The antibody covered a mixed surface on bacterial large ribosomal subunit protein uL23: a stretch rich in isoleucine near the N-terminus, a basic segment carrying an exposed methionine, and the C-terminal tail. It took the form of an Fv, a paired heavy-chain and light-chain variable domain.

Target sequence: MMTAQEIIIRPIITEKSNMAVAEGKYTFEVAKEASKTEVKKAVEQLFNVKVVSVNTVSMPGKQKRMGVHTGKTPDWKKAIVKIDTNPSEETYLQKGGKSTTTNKKYNTEIADFNPQV

Starting antibody: VH: EVQLVESGGGLVQPGGSLRLSCAASGFTFSLYDMNWVRQAPGKGLEWVGEIEPYAYKYTTHYAESVKGRFTISRDDSKNSLYLQMNSLKTEDTAVYYCAREVMIMRPGDKPVIIILPWGQGTTVTVSS VL: DIVMTQTPLSLSVTPGQPASISCKSSQSLVGENYANQLNWVLQKPGQSPQRLIYEASNRFSGVPDRFSGSGSGTDFTLKISRVEAEDVGVYYCMQLRKFLTFGQGTKLEIK

Folding the sequences together gives this model.
Amino acid sequence: MMTAQEIIIRPIITEKSNMAVAEGKYTFEVAKEASKTEVKKAVEQLFNVKVVSVNTVSMPGKQKRMGVHTGKTPDWKKAIVKIDTNPSEETYLQKGGKSTTTNKKYNTEIADFNPQV
Amino acid sequence: EVQLVESGGGLVQPGGSLRLSCAASGFTFSLYDMNWVRQAPGKGLEWVGEIEPYAYKYTTHYAESVKGRFTISRDDSKNSLYLQMNSLKTEDTAVYYCAREVMIMRPGDKPVIIILPWGQGTTVTVSS
Amino acid sequence: DIVMTQTPLSLSVTPGQPASISCKSSQSLVGENYANQLNWVLQKPGQSPQRLIYEASNRFSGVPDRFSGSGSGTDFTLKISRVEAEDVGVYYCMQLRKFLTFGQGTKLEIK
Repeated sequence: MMTAQEIIIRPIITEKSNMAVAEGKYTFEVAKEASKTEVKKAVEQLFNVKVVSVNTVSMPGKQKRMGVHTGKTPDWKKAIVKIDTNPSEETYLQKGGKSTTTNKKYNTEIADFNPQV
Repeated sequence: EVQLVESGGGLVQPGGSLRLSCAASGFTFSLYDMNWVRQAPGKGLEWVGEIEPYAYKYTTHYAESVKGRFTISRDDSKNSLYLQMNSLKTEDTAVYYCAREVMIMRPGDKPVIIILPWGQGTTVTVSS
Repeated sequence: DIVMTQTPLSLSVTPGQPASISCKSSQSLVGENYANQLNWVLQKPGQSPQRLIYEASNRFSGVPDRFSGSGSGTDFTLKISRVEAEDVGVYYCMQLRKFLTFGQGTKLEIK
């Protein structure tokens, strides 16, 4: 079972992804074997946000980061994650099937996700 | 507001040790490569080394001039980058900066690496 | 290692006049799988380095349009179309293709 830190590899910073932040959408490179559900859980855990949807895109492999070891990169996966920018108090199931309302307050954004260049 | 604040600089004798810290705020520290860069008095900028994120197993790389004497580490739970300096020499006298490395993906999935931002610097003086 | 060579190492410029700084790398900073890995930074007196140009020619946000970068591969140029007093400092080119190395710096002064 992958940890959230193993699932969420890095932010994907492009003109398109930077513009998408205004719609509450954040783009990540994610582990290729990660499911949409695993990505949702990972993002919620790492950033304390409420995820509304996850869309994934398979990408062909490229050279790894320059200035480090040269090597062949595997195919990789991109995830576009939409968060709820106005979340309310949430009810969720606990172990044993019982529902509990939580007072957890979610963040409405991921700070400095796409650094301004 | 993204900030990097170095601390731990000071006066130390040759052969001594010193540990520098870089406190990060305003961004998700655990996702970024971090670098140490130094500048000797009246001289240019010199790269010291880097550390990669958890997803890349915290791999480190060092300039030849410091290899074997300096160790870079990070504690993502404390948003902190560290530089352990051992066997210090007078030529290690410098202002030490931490710097965040950011990868931008260009068309065709070609990466472009930038430094954004630089820290404020902390001064290390190695003198008898 | 990739060696970065700047010329000139010092410039003295009359306000309002142009300035030009050359940077040459020992290896190409452009390849099949990477874009131009050349940045320019300015270090004003008593300050930490500040960003100017990335990818050889793209200005960072907040950088005046009198700054322009050009070049590709091994030969790069930073130009200031009209030098102002606030432009005083040391300009470094730096490459990020293979780790991080810097040119020697070019000190810009107003005369």

All structures and binding outcomes described here were computed, and none was measured. Residues are numbered sequentially along each chain, without an antibody numbering scheme. Each variant was built on, and compared with, the best design so far, called the template.

The first variant, with phenylalanine in place of heavy-chain Tyr56 and isoleucine in place of light-chain Phe99, was predicted to weaken binding. In CDR-H2, Tyr56 had rested against target Ile9 and Arg10 and hydrogen-bonded to the arginine, while Phe99 in CDR-L3 had only grazed target Gly67. The variant could not be placed reliably on the target. Loss of the tyrosine hydroxyl was a plausible cause, although the effects of the two mutations could not be separated.

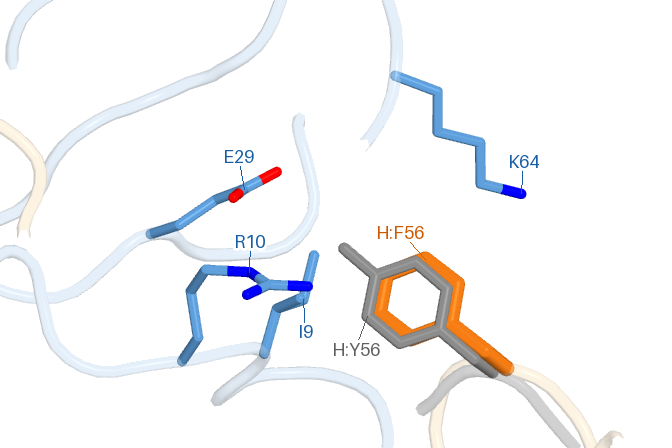
Phenylalanine (orange) in place of heavy-chain Tyr56 (gray), overlaid on the template's pose beside target Ile9, Arg10, Glu29 and Lys64 (blue). Here and below, any dashes link polar atoms that lie close in one sampled model; the discussion ignores those that don't recur across predictions.

Asparagine in place of heavy-chain Tyr56, on its own, ranked lower than the template. No dependable pose emerged to show new contacts. Asparagine can form hydrogen bonds, but it is short and lacks a ring, so it probably could not cover target Ile9 and Arg10 as tyrosine had.

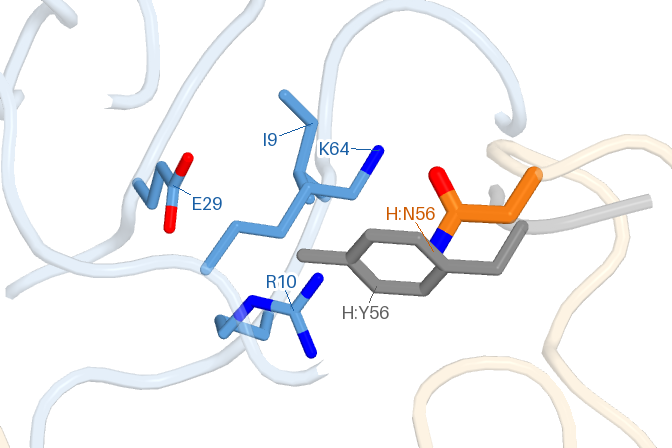
Asparagine in place of heavy-chain Tyr56, with target Ile9, Arg10, Glu29 and Lys64.

Asparagine in place of light-chain Arg97, in CDR-L3, was expected to reduce affinity. The arginine had lain against target Met66 and shared a backbone hydrogen bond with target Gly67. A shorter side chain may have offered the methionine less surface, but the variant's placement was too uncertain to confirm this.

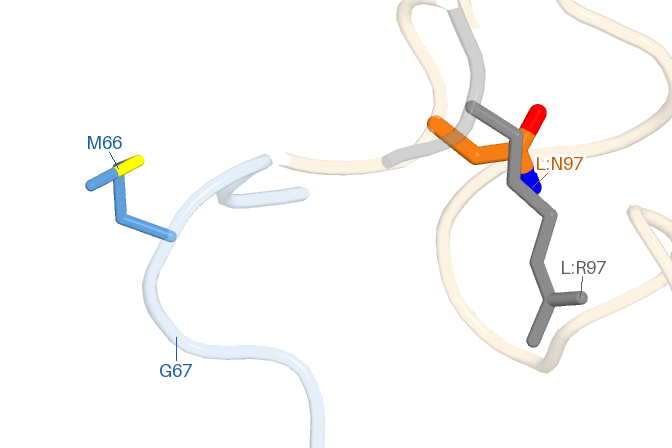
Asparagine in place of light-chain Arg97, near target Met66 and Gly67.

Leucine in place of heavy-chain Pro111, in CDR-H3, was predicted to strengthen binding, and this variant became the template. Proline had scarcely reached target Met66, whereas leucine packed against it, a natural pairing of hydrophobic side chains. The antibody also shifted: heavy-chain Thr28 gained hydrogen bonding to target Asp112 and heavy-chain Leu31 reached target Ile8, while heavy-chain Val2 and Phe27 left Asp112 and heavy-chain Asp33 lost its salt bridge to target Arg65. The benefit may have come from the new packing, from freeing a backbone constrained by proline, or from both.

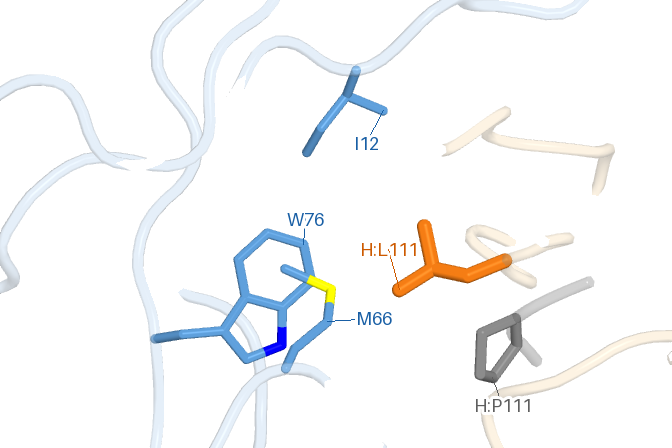
Leucine in place of heavy-chain Pro111, with target Ile12, Met66 and Trp76.

Aspartate in place of heavy-chain Glu50, together with tyrosine in place of light-chain Leu96, was predicted to impair binding. Glu50 in CDR-H2 had formed a salt bridge with target Arg65, which Leu96 in CDR-L3 had just brushed. Neither replacement held a steady contact, and the pose moved, breaking the hydrogen bonding between heavy-chain Thr28 and target Asp112. Aspartate keeps the charge but is one methylene shorter, so lost reach may have contributed.

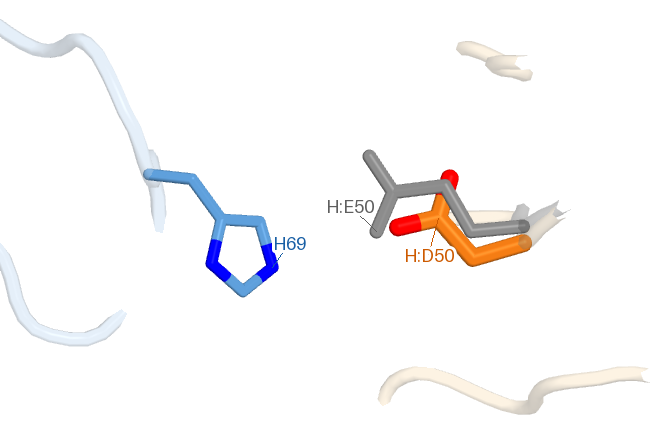
Aspartate in place of heavy-chain Glu50 near target His69, with the template overlaid on the new pose.

A variant with aspartate in place of heavy-chain Glu52 and phenylalanine in place of heavy-chain Glu101 ranked far lower. Glu52 in CDR-H2 had made only marginal contact with target His69, but Glu101 in CDR-H3 had formed a salt bridge with target Arg65. No reliable pose was obtained. Removal of that charge pair seemed the likelier cause, though this variant did not isolate it.

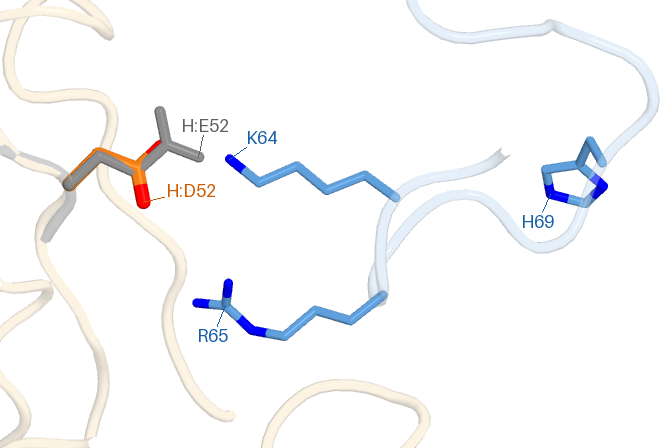
Aspartate in place of heavy-chain Glu52, with target Lys64, Arg65 and His69.

Tyrosine in place of heavy-chain Glu101, combined with histidine in place of heavy-chain Pro107, was predicted to weaken binding greatly. These CDR-H3 mutations removed the acid paired with target Arg65 and a proline that had rested on target Glu15. The complex could not be modelled with confidence. Tyrosine's neutral hydroxyl is a poor substitute for a carboxylate, and losing the proline may also have loosened the loop.

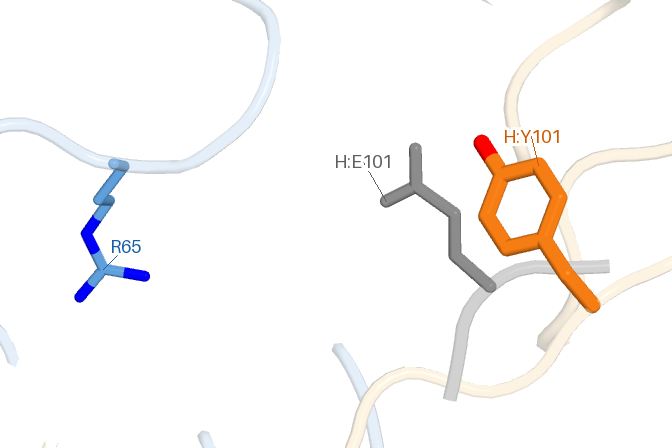
Tyrosine in place of heavy-chain Glu101, beside target Arg65.

Tryptophan in place of heavy-chain Leu31 and arginine in place of heavy-chain Tyr56 were together predicted to be harmful. In CDR-H1, tryptophan kept leucine's contacts with target Pro11 and Phe47 but lost Ile8 as the pose shifted. Arginine stayed against target Ile9 and replaced the tyrosine's hydrogen bond, made to target Glu29 in this template, with a salt bridge. It also brought a positive charge close to target Arg10, so repulsion may have offset the new attraction.

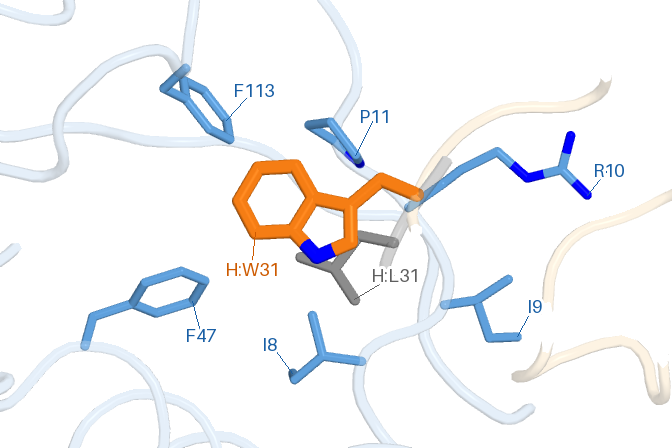
Tryptophan in place of heavy-chain Leu31, among target Ile8, Ile9, Arg10, Pro11, Phe47 and Phe113.

Glutamine in place of light-chain Tyr34, with tyrosine in place of light-chain Arg97, was expected to enhance affinity, and both were carried forward. The old residues had by now only skimmed the region around target Gln63 and Arg65. The glutamine, in CDR-L1, settled against target Gln63, and the new tyrosine lightly touched target Lys64. Heavy-chain Leu111 gained target Trp76, and light-chain Asn33 traded target Lys62 for Pro60, although heavy-chain Ile104 left target Ile13. Removing a positive charge near this basic segment may have helped, but neither mutation could be credited alone.

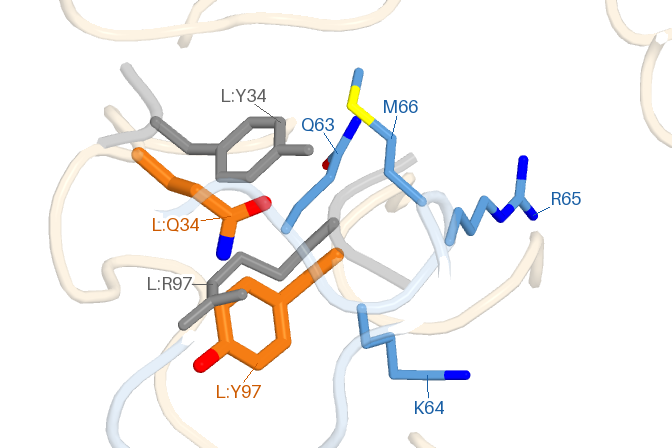
Glutamine in place of light-chain Tyr34 and tyrosine in place of light-chain Arg97, with target Gln63, Lys64, Arg65 and Met66.

With leucine in place of heavy-chain Phe27 and methionine in place of light-chain Tyr54, the antibody ranked lower. Position 27, in CDR-H1, made only glancing contact with target Asp112 either way. The framework residue Tyr54, however, had packed against target Val117, and methionine found no lasting partner. A flat, rigid ring probably supported this terminal valine better than a flexible chain did.

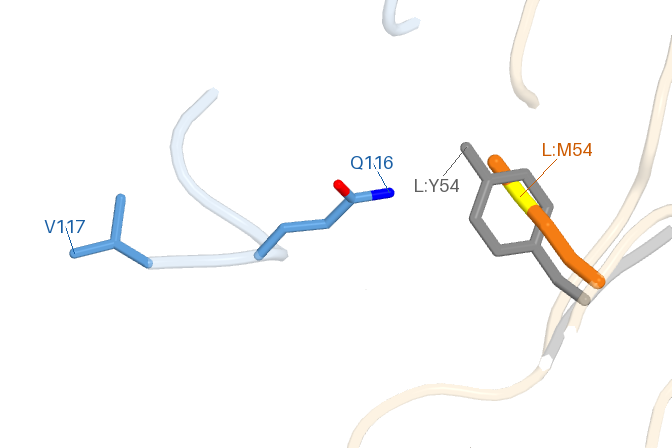
Methionine in place of light-chain Tyr54, near target Gln116 and Val117.

Phenylalanine in place of heavy-chain Leu31 was predicted to impair binding. The ring kept leucine's contacts with target Pro11 and Phe47 and spread onto Ile8, Ile9 and Arg10. Meanwhile, heavy-chain Thr28 came away from target Phe47, and heavy-chain Tyr32 from target Asp112. The added bulk may have displaced its neighbours, so that wider contact at one position did not make a better interface.

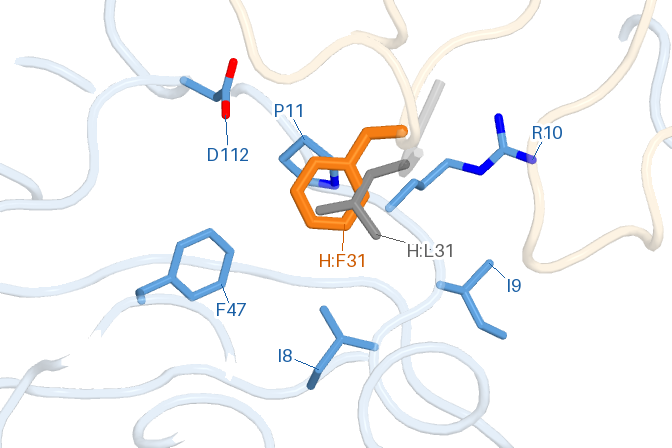
Phenylalanine in place of heavy-chain Leu31, with target Ile8 through Pro11, Phe47 and Asp112.

Isoleucine in place of heavy-chain Glu101 was expected to reduce affinity sharply. A hydrocarbon side chain cannot keep the salt bridge to target Arg65, and no trustworthy pose was found. This single mutation showed that replacing Glu101 was enough for a large predicted loss. Together with the phenylalanine and tyrosine variants, it suggested that the position needed its negative charge.

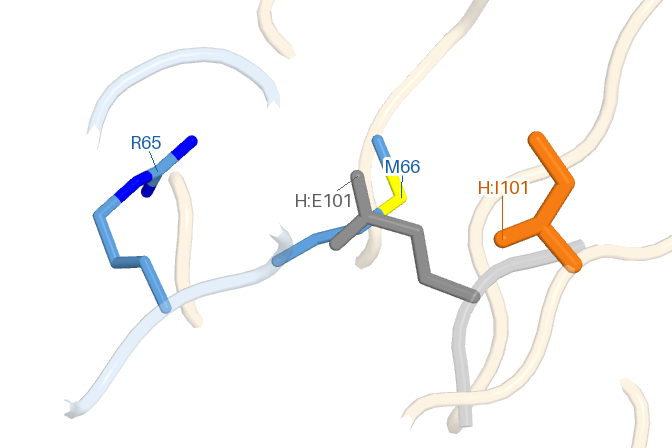
Isoleucine in place of heavy-chain Glu101, beside target Arg65 and Met66.

Glutamine in place of heavy-chain Leu31 was predicted to weaken binding. It still touched target Pro11 and added a hydrogen bond to the backbone of target Ile8, but both it and heavy-chain Thr28 lost contact with target Phe47. The polar bond apparently did not repay the lost hydrophobic packing. Compared with the aromatic replacements and this amide, leucine seemed to offer a suitable combination of size and nonpolar character.

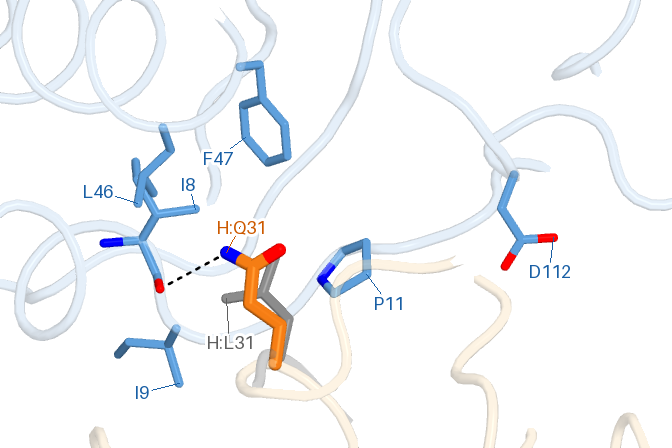
Glutamine in place of heavy-chain Leu31, among target Ile8, Ile9, Pro11, Leu46, Phe47 and Asp112.

Tyrosine in place of light-chain Phe60, paired with aspartate in place of light-chain Lys98, was predicted to improve binding, and both entered the template. In CDR-L2, tyrosine lay against target Val117 as phenylalanine had. In CDR-L3, lysine had grazed target Arg65, whereas aspartate made no persistent contact. Heavy-chain Ile104 regained target Ile13, while some packing on target Pro60 and Lys62 was lost. The local contacts did not explain the gain, though reversing a charge near the basic segment may have helped from a distance.

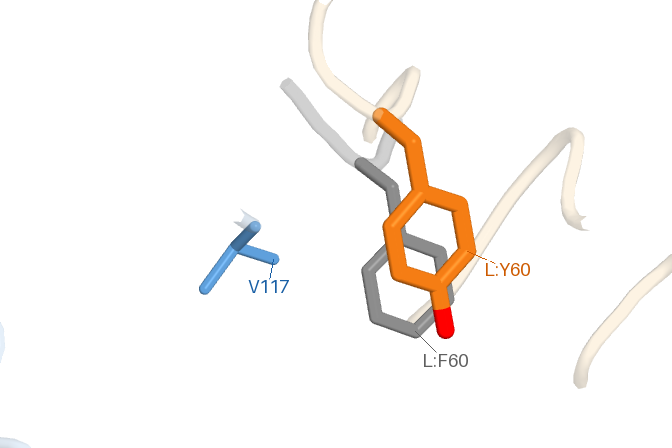
Tyrosine in place of light-chain Phe60, beside target Val117.

Leucine in place of light-chain Gln34 and glutamate in place of light-chain Tyr60 gave a variant that ranked lower. Leucine reached target Gln63, which the glutamine no longer held steadily. Glutamate, however, gave up the ring's packing on target Val117, and neighbouring light-chain Ser61 lost its backbone hydrogen bond to that residue. A charged side chain was probably a poor partner for the nonpolar valine.

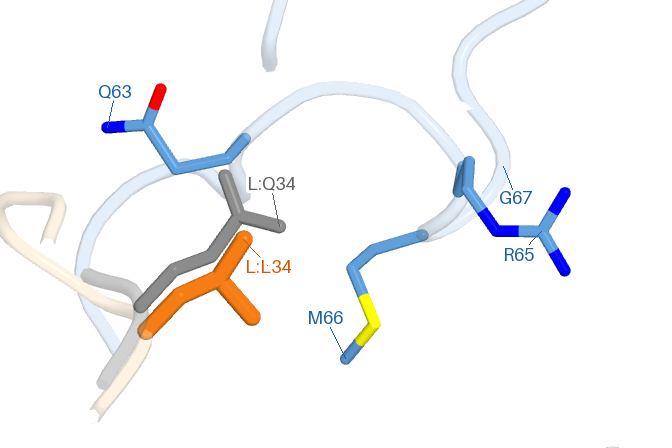
Leucine in place of light-chain Gln34, with target Gln63, Arg65, Met66 and Gly67.

Tyrosine in place of both heavy-chain Ile113 and light-chain Gln34 was predicted to be harmless but no clear help, so the template was kept. Neither original residue had a steady target contact. The heavy-chain tyrosine, in CDR-H3, brushed target Lys62, while the light-chain tyrosine packed on target Gly61 and Lys62 and hydrogen-bonded to target Trp76 and the Pro60 backbone. Losses may have cancelled these gains, since heavy-chain Met105 left Trp76 and light-chain Asn33 lost its hydrogen bond to Gly61.

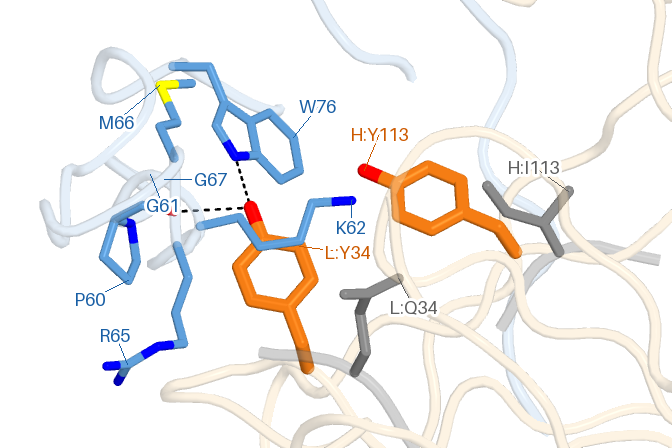
Tyrosine in place of light-chain Gln34 and heavy-chain Ile113, with target residues including Pro60, Gly61, Lys62 and Trp76.

Tyrosine in place of heavy-chain Ile113, with phenylalanine in place of light-chain Tyr60, ranked about level with the template and was not adopted. The new tyrosine leaned on target Lys64, and phenylalanine preserved the contact with target Val117. This suggested that the ring at light-chain position 60 mattered more than its hydroxyl, although opposing effects of the two mutations could not be excluded.

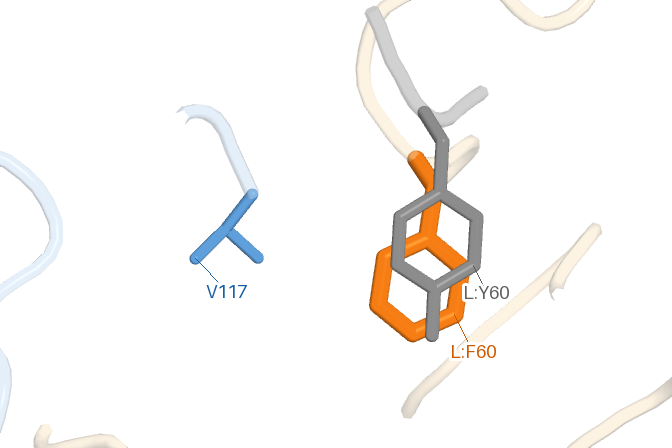
Phenylalanine in place of light-chain Tyr60, beside target Val117.

The best design overall carried leucine in place of heavy-chain Pro111 and, in the light chain, glutamine in place of Tyr34, tyrosine in place of Phe60, tyrosine in place of Arg97 and aspartate in place of Lys98. It ranked far higher than the starting antibody, and its interface was predicted with moderate confidence.

Final antibody: VH: EVQLVESGGGLVQPGGSLRLSCAASGFTFSLYDMNWVRQAPGKGLEWVGEIEPYAYKYTTHYAESVKGRFTISRDDSKNSLYLQMNSLKTEDTAVYYCAREVMIMRPGDKLVIIILPWGQGTTVTVSS VL: DIVMTQTPLSLSVTPGQPASISCKSSQSLVGENQANQLNWVLQKPGQSPQRLIYEASNRYSGVPDRFSGSGSGTDFTLKISRVEAEDVGVYYCMQLYDFLTFGQGTKLEIK

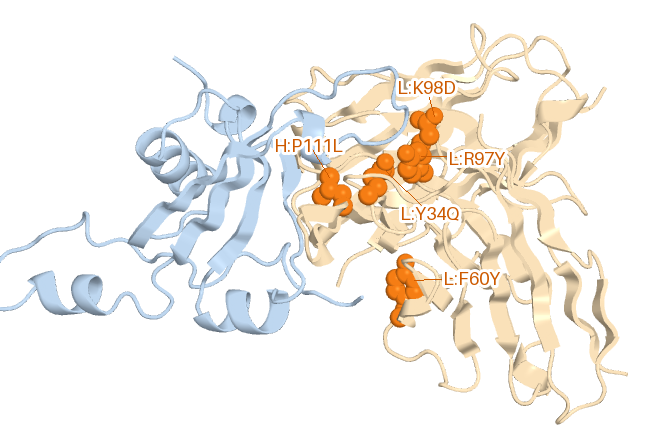
The whole final complex, with the target in pale blue, the antibody in pale orange and the side chains that differ from the start as orange spheres.

Against this target, the predictions favored a heavy chain that gripped the N-terminal stretch. A medium-sized hydrophobic residue, heavy-chain Leu31, suited target Ile8, Pro11 and Phe47, while heavy-chain Tyr56 supplied a ring for target Ile9 and Arg10 and a hydrogen bond to Glu29. Heavy-chain Met103 and Met105 bonded backbone to backbone with the target around Ile13 and Glu15, and heavy-chain Ile104 packed on target Ile13 and Val117. At the tail, the predictions favored aromatic rings at light-chain positions 54 and 60 against Val117, supported by the backbone hydrogen bond from light-chain Ser61.

They also favored acids facing the target's basic residues. Heavy-chain Asp33 and Asp109 paired with target Arg10 and Lys78 in the final model. Heavy-chain Glu101 was the least tolerant position tested, even though its earlier salt bridge to target Arg65 was not among the final contacts. Near the basic segment, leucine was preferred to proline at heavy-chain position 111, and variants with a less positive CDR-L3 ranked higher unless the replacement at light-chain position 97 was asparagine. The changes to avoid, by these predictions, were an uncharged residue at heavy-chain 101, aromatic bulk or a polar amide at heavy-chain 31, replacement of heavy-chain Tyr56 and, on the evidence of paired mutations, shortening of heavy-chain Glu50 or loss of either light-chain ring beside target Val117.